# Reading the interface between a minibinder and HPr

One histidine sets this site apart: the one that carries a phosphoryl group in our target, the phosphocarrier protein HPr from Bacillota. Around it lie helices, loops and a short stretch of strand.

Target sequence: MKKVRITLNRDEGLHARAASLFVKKASRYLSDIKIVKENNEYEAKSILGIMSLGAIQGDQITLVASGEDEEDAIYELSSFLQKNV

Starting minibinder, 85 residues: NLEPENEETEEDLAKMLEMFEADLAAAPGKRGEIRRRLEAFIAFYEEYYEKSRGNARDSAREALRFLRLAHQMAVAFEEAERRAQ

Here is the predicted structure of the unmutated complex.
């Protein structure tokens, strides 16, 4: 299991385009991938899960990956979020 | 700006709705729960939209477009499930 905490820096937050791209990227990994925000756990491979975060500028989220490719998943997905969110 | 900037934005929305439909189809016992969650997030993004400007406001508008269409879909799935009983 690998975890990384990310602070959202952009005023758009996790908007629709970024969310759909994130879900597509997450779905390519075998690992179970979750996002944790404010004691709630969301499925990263589900568009409902990602849109349900209500993640806006200044929010902290934790990306969690567990599985065979967990390190690759964390690396790509955290990089994506830091660049686009 | 109330209109999409380009065709990619409309394609992203369509893809998000396709992903969401697949999630609904895979969760027949949870459609009412999903509908209620969507209602809560619509209320969240409506308030955020009213308080936001610039990119944050545009992002909220985009989220609301998805959430409202997803809500309609969830209601339709719930109704179809009820009729099949």
């Amino acid at each position: 299991m690998k975890k990384v905490r990310i602070t959202l820096n952009r005023d758009e937050g996790l908007h629709a385009r970024a969310a759909s791209l994130f879900v597509k990227k997450a779905s390519r990994y075998l690992s179970d991938i979750k996002i944790v925000k404010e004691n709630n756990e969301y499925e990263a491979k589900s568009i409902l899960g990602i849109m349900s975060l209500g993640a806006i500028q200044g929010d902290q989220i934790t990306l969690v990956a567990s599985g065979e490719d967990e390190e690759d998943a964390i690396y790509e997905l955290s990089s994506f979020l830091q660049k686009n969110v | 700006n109330l209109e999409p900037e380009n065709e990619e934005t409309e394609e992203d929305l369509a893809k998000m709705l396709e992903m969401f439909e697949a999630d609904l189809a895979a969760a027949p016992g949870k459609r009412g729960e999903i509908r209620r969650r969507l209602e809560a997030f619509i209320a969240f993004y409506e308030e955020y939209y009213e308080k936001s400007r610039g990119n944050a406001r545009d992002s909220a508008r985009e989220a609301l477009r998805f959430l409202r269409l997803a809500h309609q879909m969830a209601v339709a799935f719930e109704e179809a499930e009820r009729r099949a009983q």

All structures and outcomes here come from comparing computed models, not from measurement. Each step makes one or two substitutions in the template, meaning the best binder so far, and is judged against it. Substitutions carry forward only when they improve on the template.

## Around the binder's first and third helices

Does A56K weaken binding, as a colleague might suspect? No, predicted binding is comparable. Neither the starting design nor this variant, with a lysine in helix 3, can be placed reliably on HPr, so there are no contacts to compare.

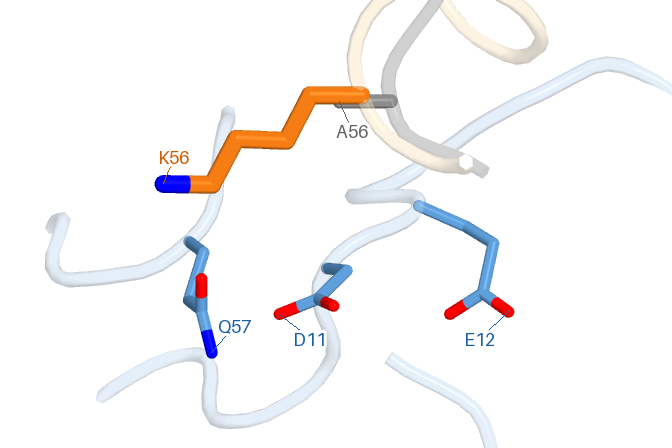
A56K near target D11, E12 and Q57, with the old side chain gray, the new one orange and target residues blue. Each close-up shows one of several predicted models, with close polar atoms joined by dashes; some don't hold up in repeat predictions, and the text doesn't count them.

Suppose F20D + D23H were present: would the binder be poorer? No, it is predicted to be about as good. Helix 1 trades an aromatic ring for an acid and an acid for histidine, and its placement stays uncertain.

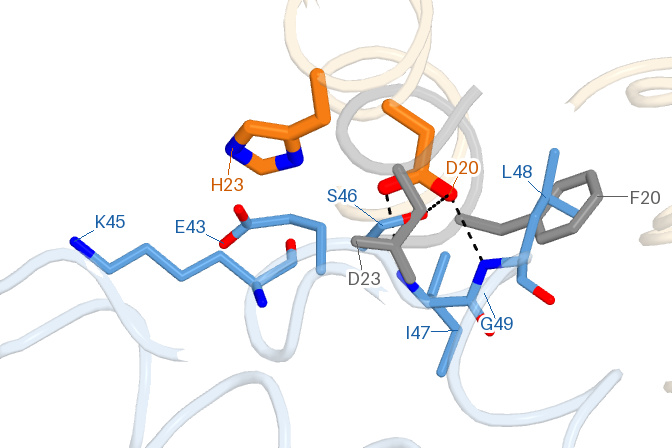
F20D + D23H near target S46, I47 and L48, with the old binder laid onto the new pose.

Is N55R expected to raise or lower affinity? Neither. A long, positive side chain replaces a small amide in helix 3 without producing a dependable binding arrangement.

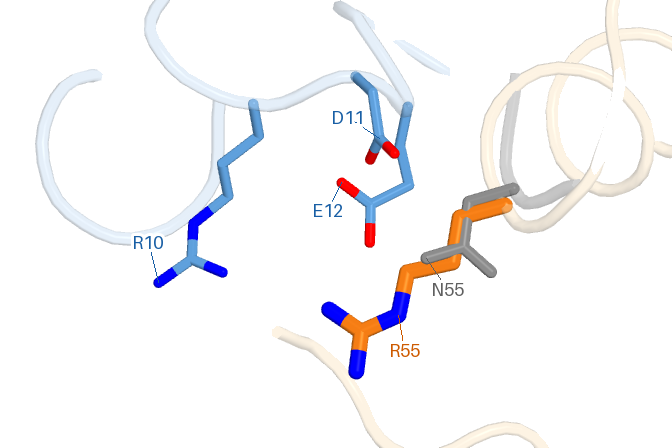
N55R with target R10, D11 and E12.

Is it true that E8R makes a weaker binder? No, the prediction is much the same. With either charge at this helix 1 position, the model cannot settle where the binder sits.

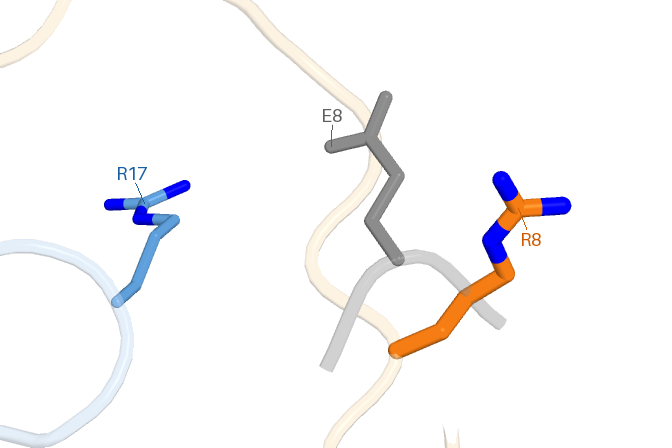
E8R with target R17.

Would the binder suffer with S59V? No, it is modelled as about equally good. Valine removes a hydroxyl from helix 3, but the complex remains too uncertain to interpret.

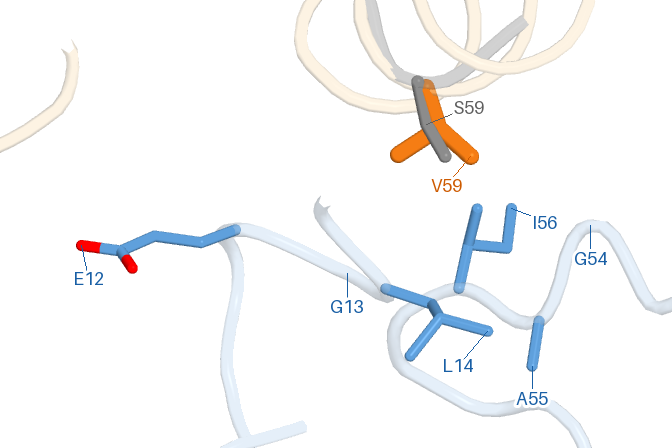
S59V near target E12, G13 and I56, with the old binder laid onto the new pose.

Should N55D + E62I enhance or reduce affinity? It is expected to do neither. Helix 3 gains one acid and loses another, still without a clear placement. The starting design remains the template.

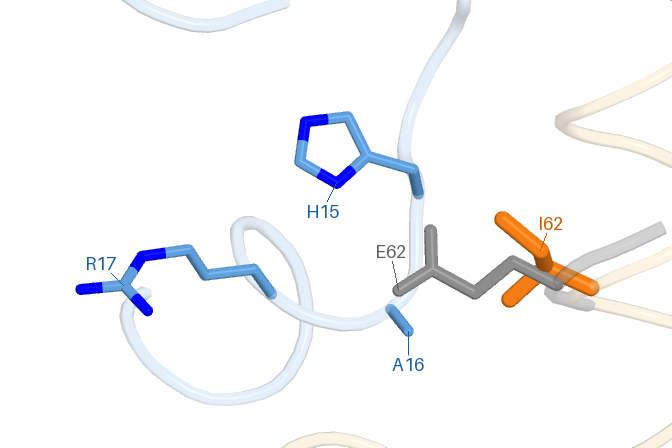
E62I with target H15, A16 and R17.

Does E7R + K15E bind more poorly than the template? No, it is predicted to bind more strongly, and it becomes the new template. The binder now takes a defined position, with its E15 lying against target K24 in a salt bridge. Its R7, also in helix 1, makes no lasting contact. The old lysine may have repelled target K24, but the two substitutions arrive together, so neither can claim the gain alone.

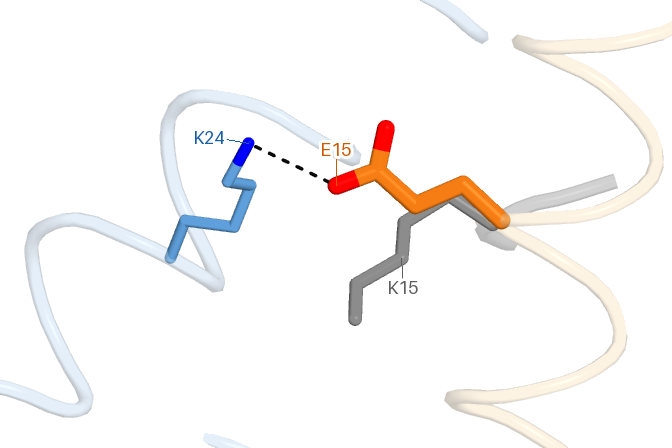
K15E with target K24.

## The loop edges and the hydrophobic centre

Suppose we add Y48K + S59E: is the binder poorer? Yes, predicted binding is weaker. In the template, binder Y48 in helix 2 rests on target I56, and binder S59 hydrogen-bonds to the backbone of target E12. The variant no longer docks reliably. Lysine may cover isoleucine less well than a ring does, and glutamate may be repelled by target E12; either could be responsible.

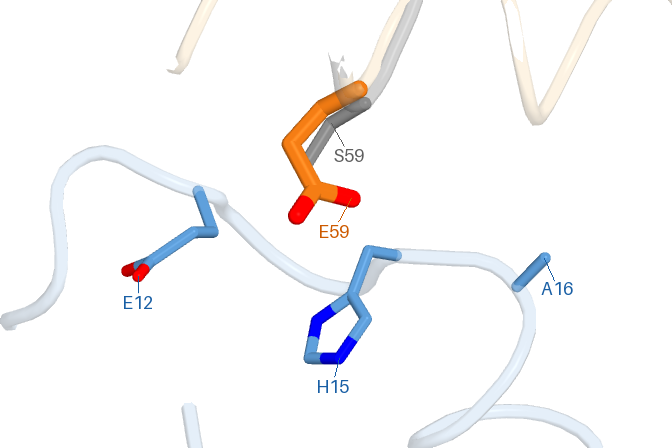
S59E near target E12, H15 and A16, with the variant laid onto the earlier design's pose.

Is M16L + F41Q expected to help or harm affinity? Neither, so the template stays. Binder M16 touches target A16, I47 and M51, while leucine exchanges the M51 contact for target S20. In helix 2, glutamine keeps the phenylalanine's contact with target S52 and also reaches target M51, hydrogen-bonding to its backbone. Elsewhere, binder R37 loses a hydrogen bond to target S52, and binder F66 leaves target I47. Gains and losses may cancel.

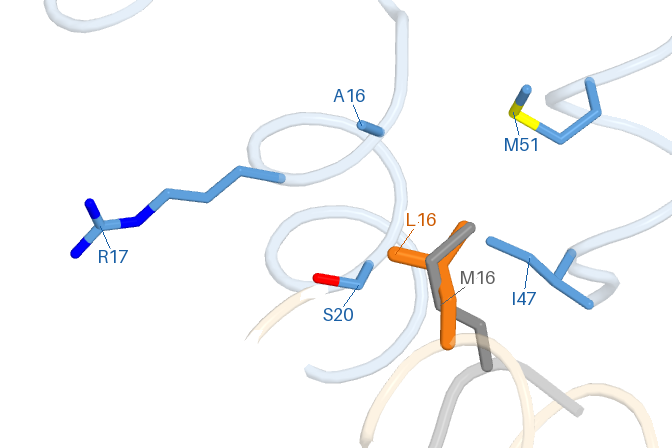
M16L with target A16, S20, I47 and M51.

Would you agree that F20A weakens binding? The prediction says it strengthens it, and F20A joins the template. Alanine in helix 1 still touches target L48, as the ring did. Binder D23 and L24 now reach that leucine too, with D23 hydrogen-bonding to its backbone.

Some contacts go: binder M19 with target K24, binder I34 with target L48, and the hydrogen bond from binder R37 to target S52. A plausible reading is that the bulky ring keeps its neighbours from closing around the target's leucine.

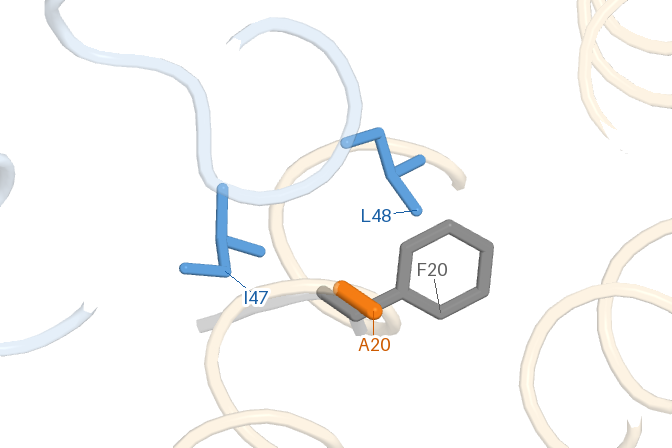
F20A with target I47 and L48.

## Along helix 1, facing target R17, K24 and L48

With D12G + D23A in place, would the binder be poorer? Yes, far poorer in the prediction. In the template, binder D12 lies against target R17, while binder D23 hydrogen-bonds to target S46 and to the backbone of target I47 and L48. Without these aspartates, no reliable placement remains.

Aspartate is well suited to accepting hydrogen bonds from backbone at the start of a helix, which alanine's side chain cannot do. Glycine also removes a charge beside the target's arginine and may loosen the binder's helix, so the loss cannot be assigned to one position.

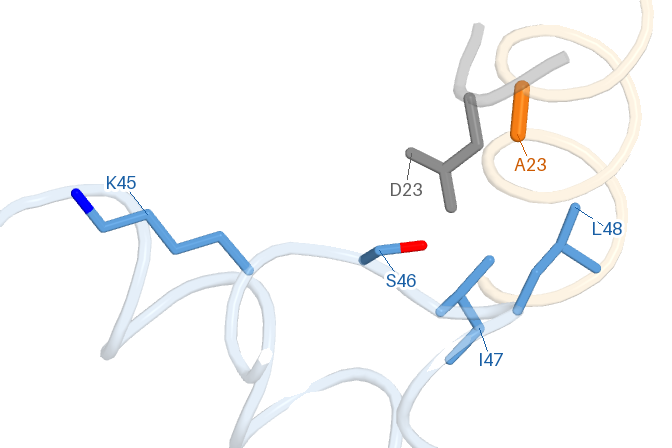
D23A with target S46, I47 and L48.

Is E15N expected to enhance or reduce affinity? Neither. Asparagine gives up the salt bridge and only grazes target K24, which binder M19 now touches. The bridge therefore seems dispensable, and avoiding a positive charge here may matter more than supplying a negative one. The template keeps E15.

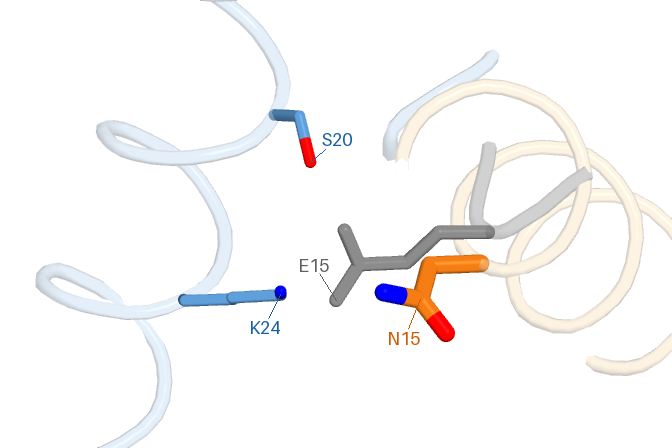
E15N with target S20 and K24.

Is it fair to think that L24Y binds less well? Yes, predicted binding falls. Tyrosine meets target L48 as leucine does, but binder D23 loses its hydrogen bond to that residue's backbone. The larger ring may disturb the fit of the neighbouring aspartate.

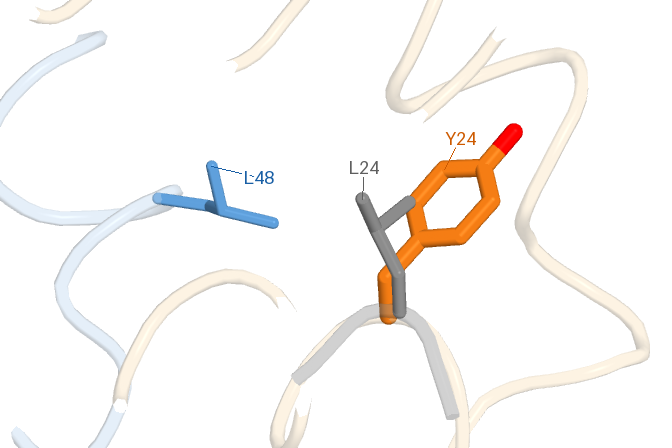
L24Y with target L48.

Suppose the binder carried D23Y: would it do worse? Yes, it is modelled as a poorer binder. Tyrosine still lies against target S46 and L48 but makes none of the aspartate's hydrogen bonds. Binder L24, F41 and F44 also lose touch with target L48, G54 and I56, respectively. This single substitution suggests that bulk cannot replace a short, well-placed hydrogen-bond acceptor.

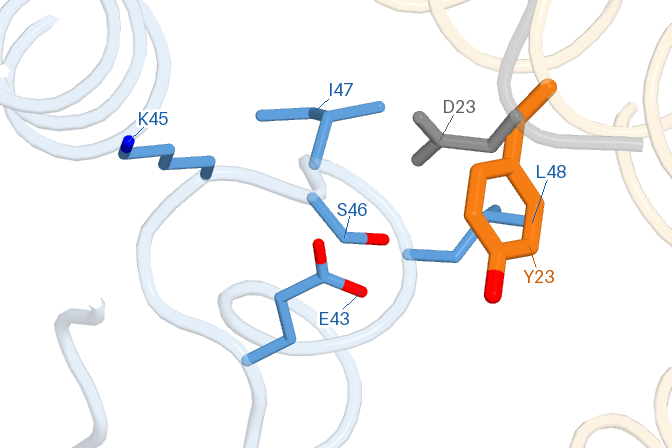
D23Y with target S46, I47 and L48.

## Helix 2 and the target stretch from L48 to I56

Should F44T + Y45Q raise or lower affinity? It is expected to do neither, and the template is unchanged. Binder F44 covers target G54 and I56, and binder Y45 also meets G54. Their smaller, polar replacements have no consistent target partner, which suggests that these aromatic contacts contribute little.

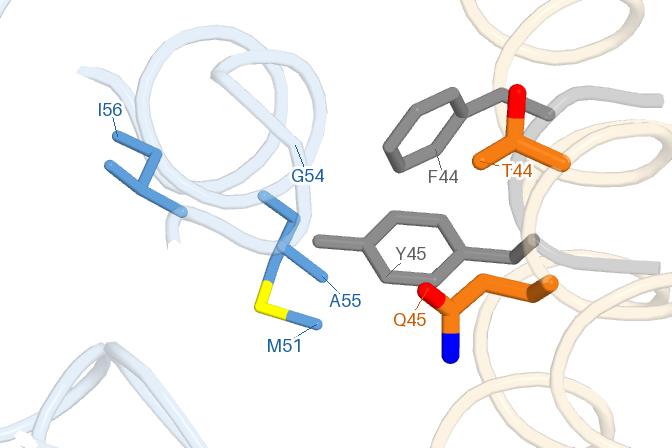
F44T + Y45Q with target M51, G54, A55 and I56.

Does F41A give a weaker binder than the template? No, predicted binding is far stronger, and F41A is carried forward. Phenylalanine spans target S52, L53 and G54, whereas alanine touches only S52. In exchange, binder R37 hydrogen-bonds to the backbone of target E41, and binder L38 reaches target L48.

Removing the ring probably lets helix 2 sit more snugly. Glutamine, tried here earlier alongside M16L, brings no gain, which is consistent with a need for a very small side chain.

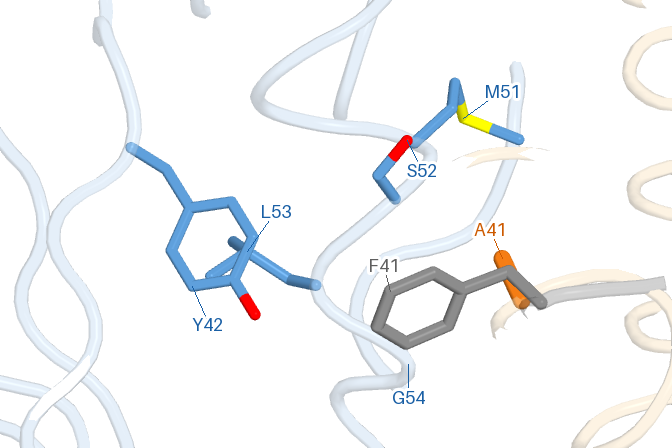
F41A with target Y42, S52, L53 and G54.

Would L38M make the binder poorer? No, it is predicted to be about as good, so leucine stays. Methionine keeps the contact with target L48, and binder I34 joins in. Either hydrophobic side chain appears to serve.

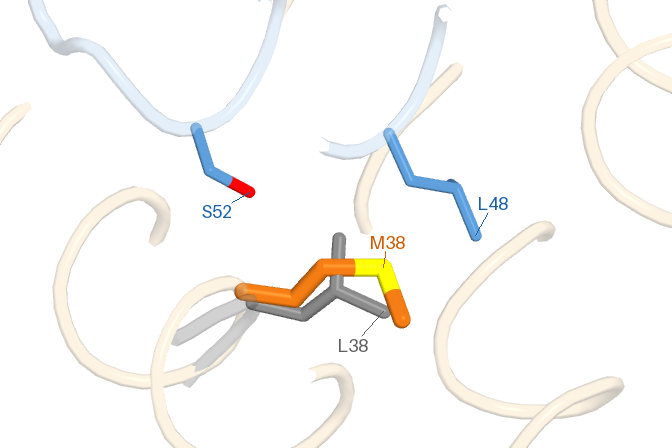
L38M with target L48 and S52.

## The middle of helix 1

Is E15S expected to strengthen or weaken binding? Neither. Serine loses the salt bridge and hardly reaches target K24, while binder M19 shifts from target V23 to target S20 and K24. As with asparagine, a neutral polar residue seems adequate.

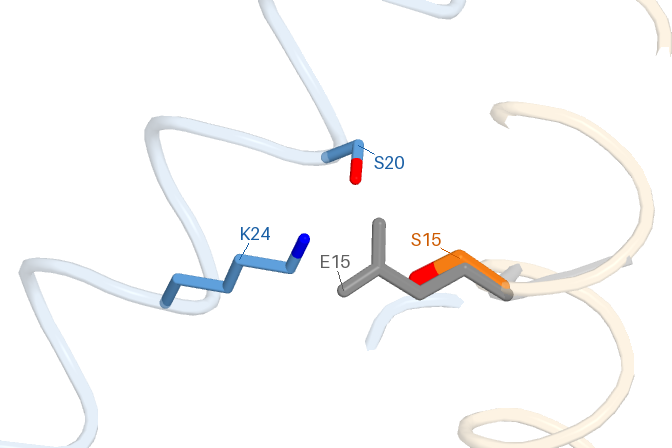
E15S with target S20 and K24.

Is it true that A20I binds more poorly? Yes, predicted binding is far weaker. Isoleucine touches target I47 and M51 as well as L48, the alanine's partner. Binder D12, M19 and I34 also gain contacts with target R17, S20 and L48, respectively.

However, binder R37 loses its hydrogen bond to the backbone of target E41 and its contact with target Y42, and binder N55 leaves target E12. The branched side chain may act as a wedge that tilts the other helices away. Extra local contacts need not mean a better overall fit.

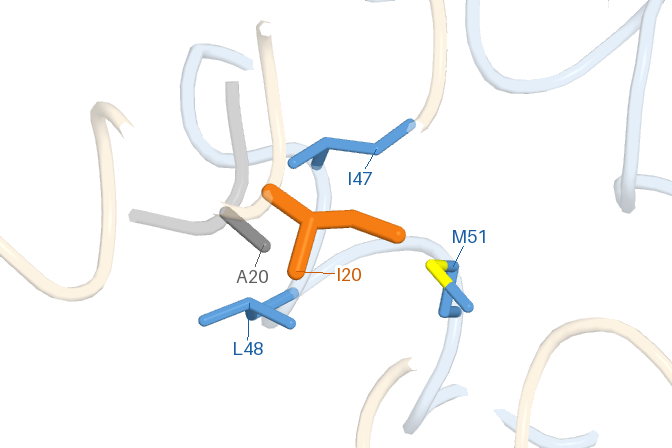
A20I with target I47, L48 and M51.

## The whole interface

The best design overall carries E7R + K15E + F20A + F41A. It is predicted to bind far better than the starting design, and its interface is modelled with confidence.

Final sequence: NLEPENRETEEDLAEMLEMAEADLAAAPGKRGEIRRRLEAAIAFYEEYYEKSRGNARDSAREALRFLRLAHQMAVAFEEAERRAQ

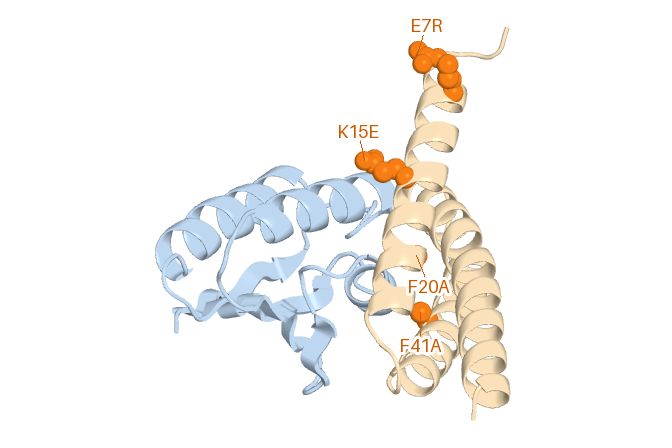
The final complex, with the target pale blue, the binder pale orange and side chains that differ from the start as orange spheres.

The predictions favor a binder that closes around the target's hydrophobic I47, L48 and M51. Binder A20, L24, L38 and F66 surround L48, while binder M16, M19, F66 and L67 cover the rest of that patch. The fit is best with alanine at binder positions 20 and 41, leucine at 24, and leucine or methionine at 38. Beside this patch, binder position 23 favors aspartate, which hydrogen-bonds to target S46 and the adjacent backbone.

At the edges, binder E8 and D12 form salt bridges with target R17, although no step isolates their value in a well-defined complex. Binder position 15 accepts glutamate, asparagine or serine opposite target K24, and the rings at binder positions 44 and 45 appear optional. Binder Y48 and S59, which meet target I56 and E12, are best kept, since replacing both with charged residues lowers predicted binding.

Above all, the predictions argue against bulk at binder positions 20 and 41, tyrosine at 23 or 24, and losing the aspartates at 12 and 23 together. They favor side chains small enough to let their neighbours reach the target.